The target is a C-type lectin domain of the rabbit secretory phospholipase A2 receptor. The site is a strand near the domain's N-terminus, together with its flanking loops and a neighbouring helix, and the binder is an 85-residue minibinder.

Target sequence: GTCPKGWLYFDYKCLLVNVPKDPSNWKNWTQARDFCFDEGGTLVAIESEVEQAFITMNLFGQTTNVWIGLQNDDYEKWLNGNPVAYSNWSPSDIINIPSYNTTADQKPIPLCALLSSNPNFHFTGKWYFEDCGKEGYGFVCEKIQ

Starting binder: RDYFKTPEEFIKQLREVLANQPNIALMYKGVLVSGMFDPETLTQTLTVTKGDLSEEVTVPADEDGLISQEDIDAFVEKVIEILRA

This is the structural model for those sequences.
């Protein structure tokens, strides 16, 4: 075998798509990262159009968007350490990117990347930033076979 | 980037993956092989593409999404033909 039961086979890695119907398993980005780490991997790096299409196909019928392995503080590299060469960002003027805290004395809110899986949005399959601490999303893990 | 070094390595892995995995994608030298299991119909849909060339087959699968060795062998023959194209 090459991937554990419940994991998808993609080329050199295994992918776990976790978008449970039960909201008690929905996570913020940090919780999702820690889950993927405990499983021996990390949040997914989407490194090609083929990988993006495969993940999108396996999100069919899901009710919430999913965390992927990017943070705004270091969006040039995936959590797996590879540089971001392929990207699929939503245009910023179409997806409302959470603004920095606008009060004069406050730090910017940490932002993390979501992949849109909701077919009711025009930009299904696009990436956008969201508050890393916001709960209510699924996630995709990767690990090397 | 090619994960596999030789066509023999690619085909060997493809056979192992088809025998053990219900949802797959593998790539080698511009060839994409994918498989998607439908648990409602108990079928596996296998696709191989290279540029404009494409072959697709839908075959019976068990409850785990796995298909017969006969169907694996037949599909692998199609993949080999596409690799040569």
């Amino acid at each position: 075998g090459t991937c554990p039961k419940g994991w998808l086979y993609f080329d050199y890695k295994c992918l776990l798509v976790n978008v449970p119907k039960d909201p008690s398993n929905w996570k913020n980005w940090t919780q999702a990262r820690d889950f993927c780490f405990d499983e021996g991997g990390t949040l997914v790096a989407i490194e090609s159009e083929v990988e993006q299409a495969f993940i999108t196909m396996n999100l069919f019928g899901q009710t919430t968007n999913v965390w992927i392995g990017l943070q705004n503080d270091d969006y040039e590299k995936w959590l797996n350490g590879n540089p971001v060469a392929y990207s699929n960002w939503s245009p910023s003027d179409i997806i409302n990117i959470p603004s920095y805290n606008t009060t004069a004395d406050q730090k910017p809110i940490p932002l993390c990347a979501l992949l849109s899986s909701n077919p009711n949005f025009h930009f299904t399959g696009k990436w956008y930033f969201e508050d890393c601490g916001k709960e209510g999303y699924g996630f995709v893990c990767e690990k090397i076979q | 980037r090619d994960y596999f070094k030789t066509p023999e390595e690619f085909i060997k892995q493809l056979r192992e993956v088809l025998a053990n995995q219900p949802n797959i994608a593998l790539m080698y030298k511009g060839v994409l092989v994918s498989g998607m299991f439908d648990p409602e119909t108990l079928t596996q849909t296998l696709t191989v593409t290279k540029g404009d060339l494409s072959e697709e087959v839908t075959v019976p699968a068990d409850e785990d999404g796995l298909i017969s060795q006969e169907d694996i062998d037949a599909f692998v023959e199609k993949v080999i033909e596409i690799l040569r194209a």

All the structures and effects on binding described here come from a prediction model, and none was measured at the bench.

The binder's first strand pairs with the target's, through backbone hydrogen bonds from N23 and A25 to target Y9 and from A25 to target D11. Binder Q13, V17, Q21, I24 and L26 gather around target Y9, while L32 and M36 on the second strand rest against target V50 and M57 in the helix. Each mutant is built on the best design so far, which I call the reference, and edits always refer to the binder.

## Mutant 1: Y3W/Q13H

Binder Y3, in a loop, leans on target Y12, and Q13, in the first helix, hydrogen-bonds to target Y9. With Y3W/Q13H, predicted binding deteriorates versus the reference. The tryptophan still meets target Y12, and the histidine both bonds to and packs against target Y9, so the contacts do not explain the loss.

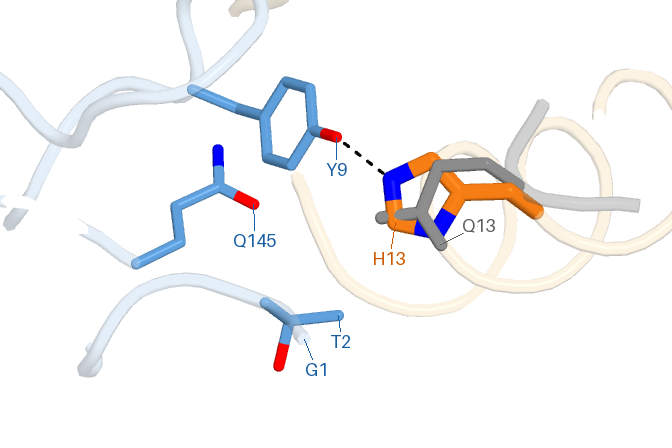
Q13H beside target G1, T2, Y9 and Q145, with the old side chain gray, the new one orange and target residues blue. Throughout, dashed lines are the polar contacts of just the one model drawn; the discussion ignores those that don't recur across predictions.

## Mutant 2: I24A/L26I

Binder I24 and L26 sit on the first strand, both against target Y9. Predicted affinity after I24A/L26I stands above that of the reference, and both edits are carried forward. The new residues keep that contact, and binder E16 now touches target T2. The β-branched isoleucine at 26 may help hold the strand, though the two edits cannot be separated.

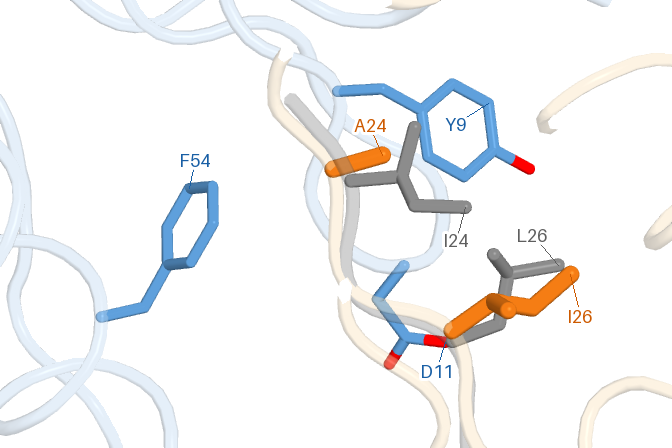
I24A and L26I with target Y9, D11 and F54.

## Mutant 3: Q13N/A24R

In the new reference, binder Q13 hydrogen-bonds to both target Y9 and the backbone of target G1, while A24 touches target Y9. The binder with Q13N/A24R is predicted to underperform the reference by a wide margin. The arginine stays against target Y9, but the asparagine only grazes it, and binder E16 leaves target T2. An amide one carbon shorter probably cannot reach the glutamine's partners.

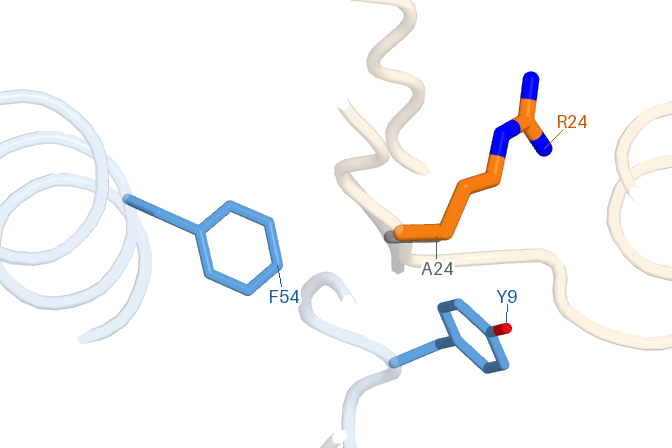
A24R with target Y9 and F54.

## Mutant 4: Q13M/E16G

Both edits fall in the binder's first helix, where Q13 bonds to target G1 and Y9 and E16 rests on target T2. With Q13M/E16G, modelled binding deteriorates sharply. The methionine just brushes target Y9, and the glycine has no lasting contact. Beyond the lost hydrogen bonds, a flexible glycine may loosen the helix.

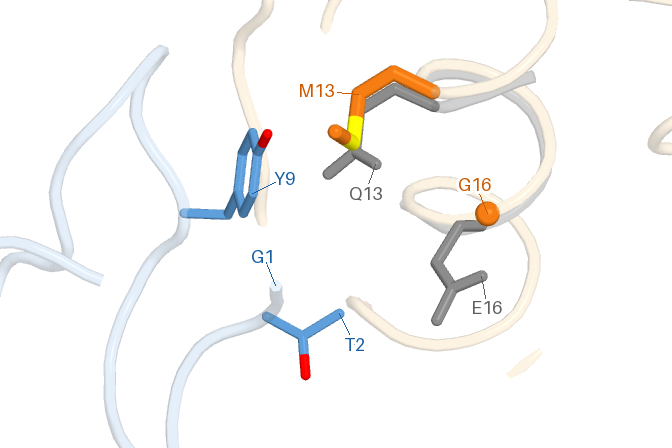
Q13M and E16G with target G1, T2 and Y9.

## Mutant 5: Q13M/M36I

The same glutamine edit now comes with a change at binder M36, which lies on target F54 and M57. Computed affinity after Q13M/M36I stands below that of the reference. The isoleucine keeps both helix contacts, whereas M13 only skims target G1 and Y9, making the missing hydrogen bonds a likely cause. The milder loss suggests that, alongside Q13M, M36I costs less than E16G.

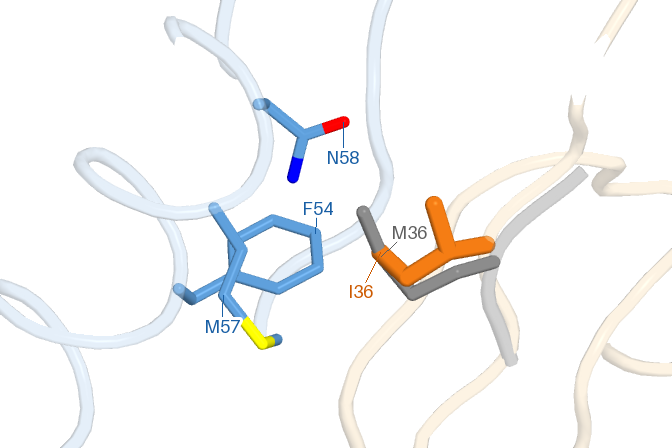
M36I with target F54, M57 and N58.

## Mutant 6: F4W/Q13L

Binder F4, in a loop, makes glancing contact with target Y12, and Q13 bridges target G1 and Y9. The binder with F4W/Q13L is expected to underperform the reference. The tryptophan finds no stable partner on the target, and the leucine hardly reaches target Y9. Leucine has roughly glutamine's bulk, so the missing polar tip may be what matters.

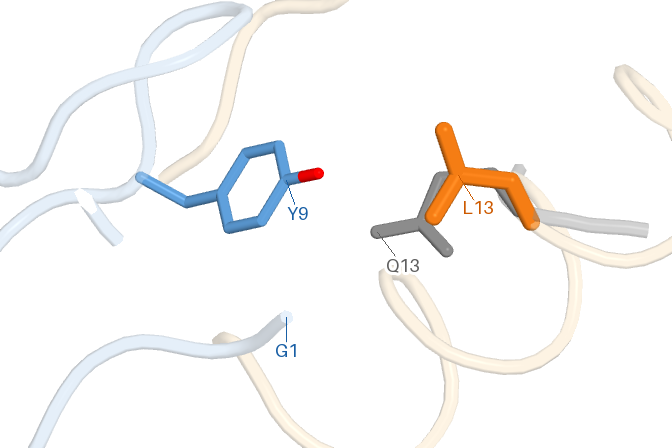
Q13L with target G1 and Y9.

## Mutant 7: E16F/Q21H

Binder E16 touches target T2. Q21, in the loop after the first helix, lies against target T2, C3 and Y9 and bonds to the backbone of that cysteine. With E16F/Q21H, predicted binding deteriorates greatly. The phenylalanine keeps target T2, and the histidine keeps target C3 and Y9 but loses the threonine contact and the hydrogen bond. That may loosen the loop's hold, although E16F could also contribute.

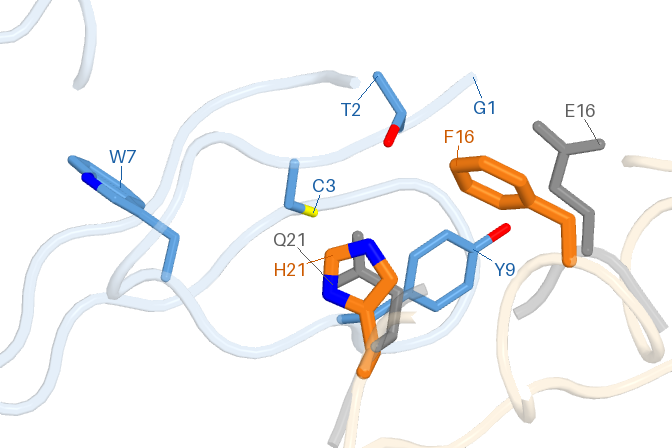
Q21H and E16F with target G1, T2, C3, W7 and Y9.

## Mutant 8: V17L/A24G

Binder V17 meets target Y9 from the first helix, and A24 meets it from the first strand. Modelled affinity after V17L/A24G stands far below that of the reference. The leucine still presses on target Y9, while the glycine only grazes that ring and target F54. Glycine probably makes the pairing strand too flexible, and the larger leucine may crowd its neighbours.

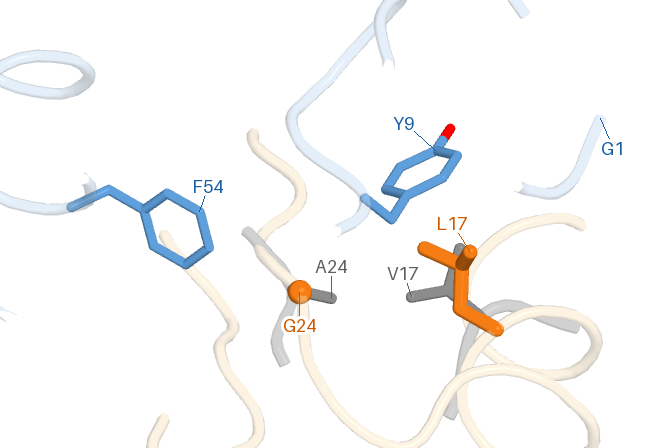
V17L and A24G with target G1, Y9 and F54.

## Mutant 9: Q21E/A24L

These edits replace binder Q21, bonded to the backbone of target C3, and A24, next to target Y9. The binder with Q21E/A24L underperforms the reference in the prediction. The glutamate keeps the bond and adds one to target T2, and the leucine touches target Y9. However, binder Q13 loses target G1 and E16 loses target T2, so the local gain seems to unsettle the rest of the grip on the target's N-terminus.

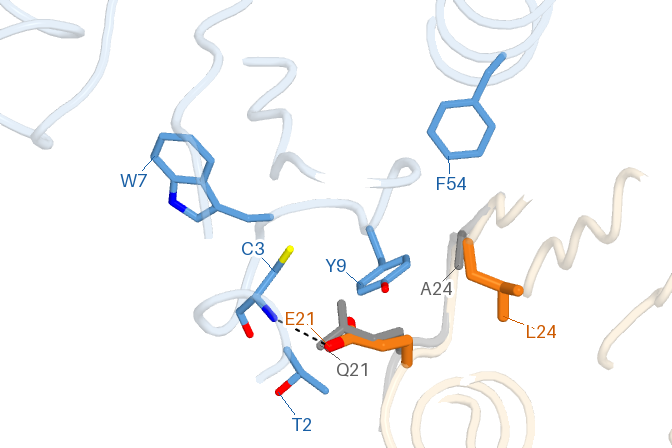
Q21E and A24L with target T2, C3, W7, Y9 and F54.

## Mutant 10: F4L/N23L

Binder F4 brushes target Y12, while N23 lies on target L8 and pairs backbone to backbone with target Y9. With F4L/N23L, computed binding deteriorates severely. Binder L4 has no persistent contact, and L23 loses the pairing, only skimming target Y9. Binder Q21 comes off that tyrosine, and target F54 now meets binder A24 instead of A25. I read this as a shift of the strand, which would explain how side-chain edits cost a backbone bond.

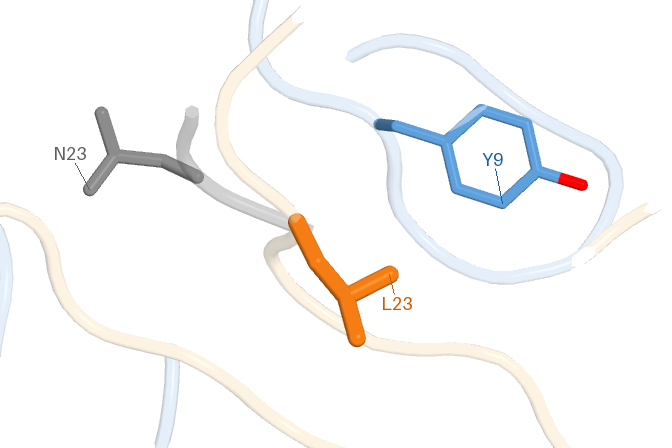
N23L with target Y9, the old binder laid onto the new pose.

## Mutant 11: N23Y/A25E

Binder N23 and A25 supply the strand pairing, and A25 also tucks against target F10 and F54. Predicted affinity after N23Y/A25E stands far below that of the reference. The binder can no longer be placed reliably, so there are no new contacts to read. Forcing a carboxylate against those aromatic rings is a plausible cause, as is disturbing position 23.

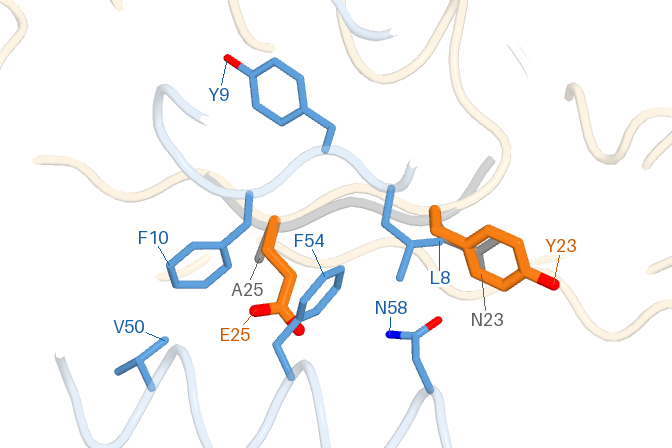
N23Y and A25E laid onto the earlier design's pose, with target L8, Y9, F10, V50, F54 and N58.

## Mutant 12: Q13F/A25I

Larger hydrophobic residues replace binder Q13, bonded to target G1 and Y9, and A25, against target F10 and F54. The binder with Q13F/A25I is predicted to underperform the reference badly, and again its position on the target is uncertain. Perhaps position 25 has little room for anything beyond a methyl group, charged or not, though losing the glutamine confounds that reading.

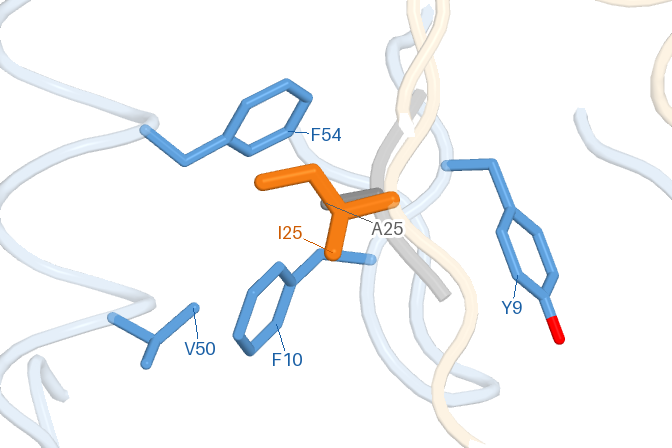
A25I with target Y9, F10, V50 and F54.

## Mutant 13: A24F/R84N

Binder A24 touches target Y9, whereas R84, in the second helix, has no regular contact with the target. With A24F/R84N, modelled binding improves over the reference, and both edits are carried forward. The phenylalanine lies against target Y9, and the asparagine stays off the interface. Packing between the aromatic rings is therefore the likelier source of the gain, although neither edit is tested alone.

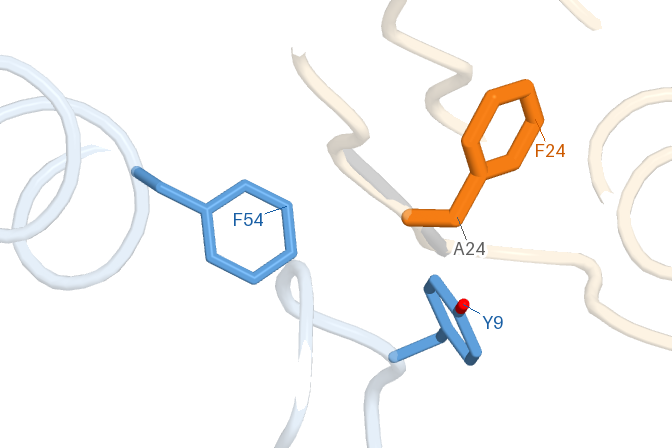
A24F with target Y9 and F54.

## Mutant 14: Q13A/M36A

Binder Q13 still bonds to target G1 and Y9, and M36 now rests on target M57 and N58. Expected affinity after Q13A/M36A stands far below that of the reference. Neither alanine keeps hold of the target, and binder E16 and Q21 both lose target T2. Methyl groups are presumably too short to reach either patch.

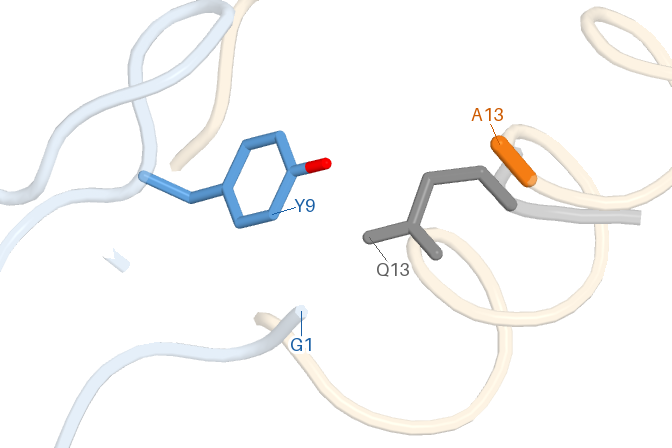
Q13A with target G1 and Y9.

## Mutant 15: Y3V/I26N

Binder Y3 sits against target Y12, and I26 against target Y9. The binder with Y3V/I26N is computed to fall far short of the reference. Both contacts survive, so they offer no explanation. I suspect that a polar asparagine suits the hydrophobic cluster around target Y9 poorly, and valine may cover less of target Y12.

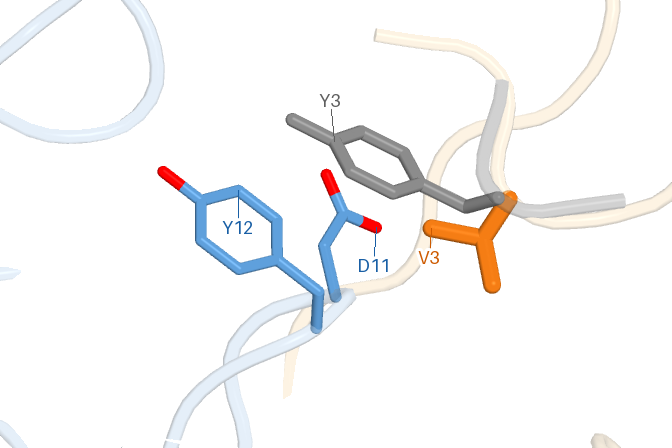
Y3V with target D11 and Y12.

## Mutant 16: Q13H/Q21Y

Rings replace binder Q13, bonded to target G1 and Y9, and Q21, bonded to target C3. With Q13H/Q21Y, predicted binding deteriorates versus the reference. The bonds to target Y9 and C3 persist, but the one to target G1 goes. Binder positions 16 and 21 also lose target T2, and Y3 loses target Y12. The rigid rings appear to reproduce only part of what the flexible glutamines do.

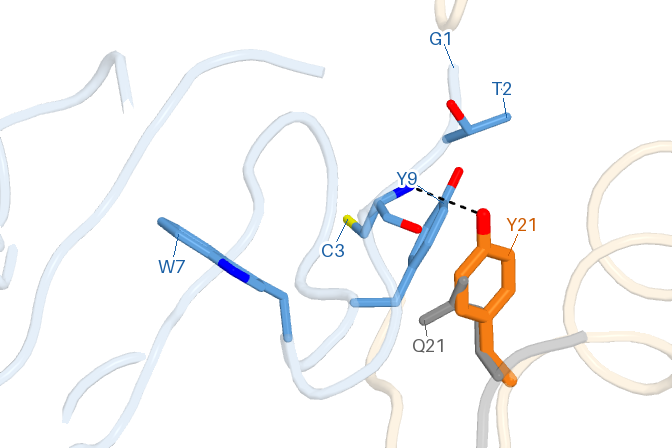
Q21Y with target G1, T2, C3, W7 and Y9.

## Mutant 17: Y3R/S34M

Binder Y3 leans on target Y12, while S34, on the second strand, makes no lasting contact. Modelled affinity after Y3R/S34M stands above that of the reference, and both edits are carried forward. The arginine lies along target D11 and Y12 and hydrogen-bonds to target Y9, Q145 and the D11 backbone. The methionine reaches target F54 and M57. Either could account for the gain: a long hydrogen-bond donor suits the polar rim, and a flexible hydrophobic chain suits the helix face.

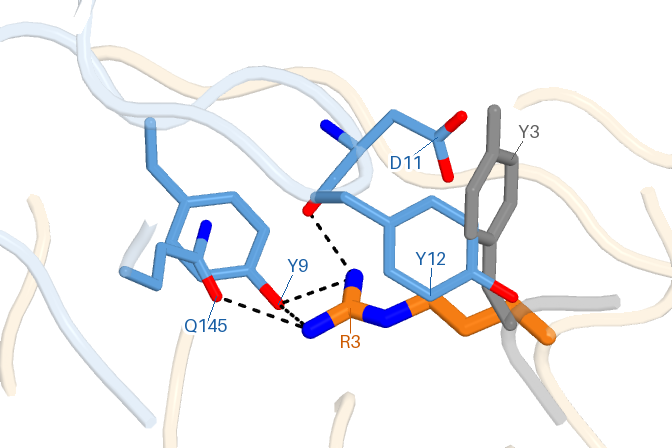
Y3R with target Y9, D11, Y12 and Q145.

## Mutant 18: V17K/M36I

Binder V17 touches target Y9, and M36 touches target M57 and N58. The binder with V17K/M36I is predicted to underperform the reference heavily. The lysine stays on target Y9 and bonds to the backbone of target G1, but binder Q13 loses its hydrogen bonds and E16 leaves target T2. The isoleucine trades target N58 for F54. The lysine probably displaces the glutamine, though M36I may share the blame.

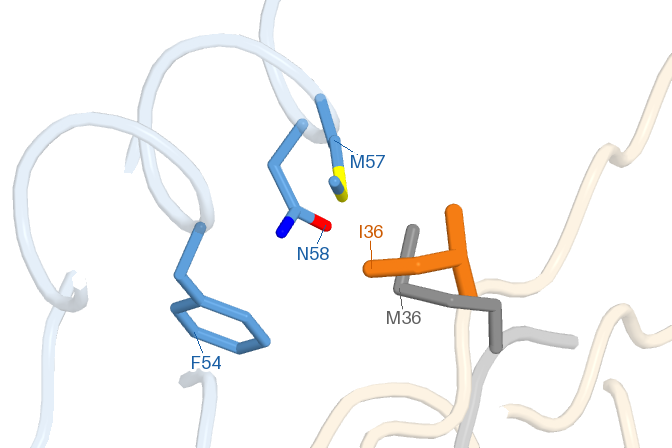
M36I with target F54, M57 and N58.

## The final design

The best design is mutant 17, which carries Y3R/I24F/L26I/S34M/R84N relative to the start. It is predicted to bind far better than the starting binder, with a confidently modelled interface in which binder R1 also touches target Y12 and forms a salt bridge with target E47.

Final binder: RDRFKTPEEFIKQLREVLANQPNFAIMYKGVLVMGMFDPETLTQTLTVTKGDLSEEVTVPADEDGLISQEDIDAFVEKVIEILNA

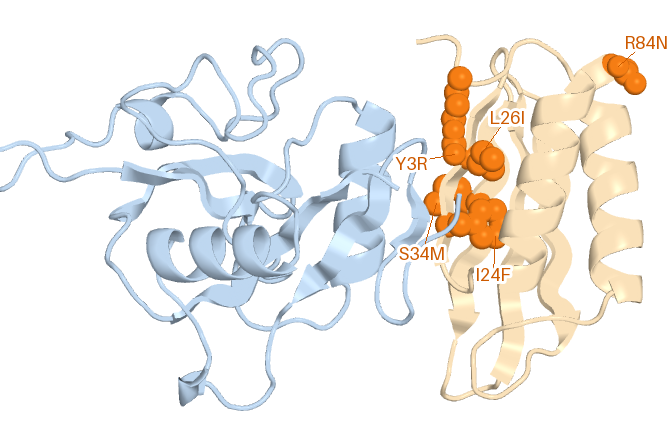
The whole final complex, with the target pale blue, the binder pale orange and side chains that differ from the start as orange spheres.

## What this target wants

Because the edits come in pairs, preferences at single positions are inferences. The predictions favor a binder strand paired with the backbone of target Y9 and D11, with asparagine at 23 and a small alanine at 25 against target F10 and F54. Around target Y9 they favor hydrophobic cover from binder V17, F24 and I26, with glutamines at 13 and 21 bonding to the target's N-terminal backbone and E16 resting on target T2. At the edges they favor arginine at binder position 3 for the polar rim, and L32, M34 and M36 along the target helix.

They disfavor glycine at binder positions 16 and 24, bulkier residues at 23 and 25, and polar or charged side chains at 17, 24 and 26. They also disfavor replacing either glutamine, or gaining a hydrogen bond at the expense of those that binder Q13 already makes.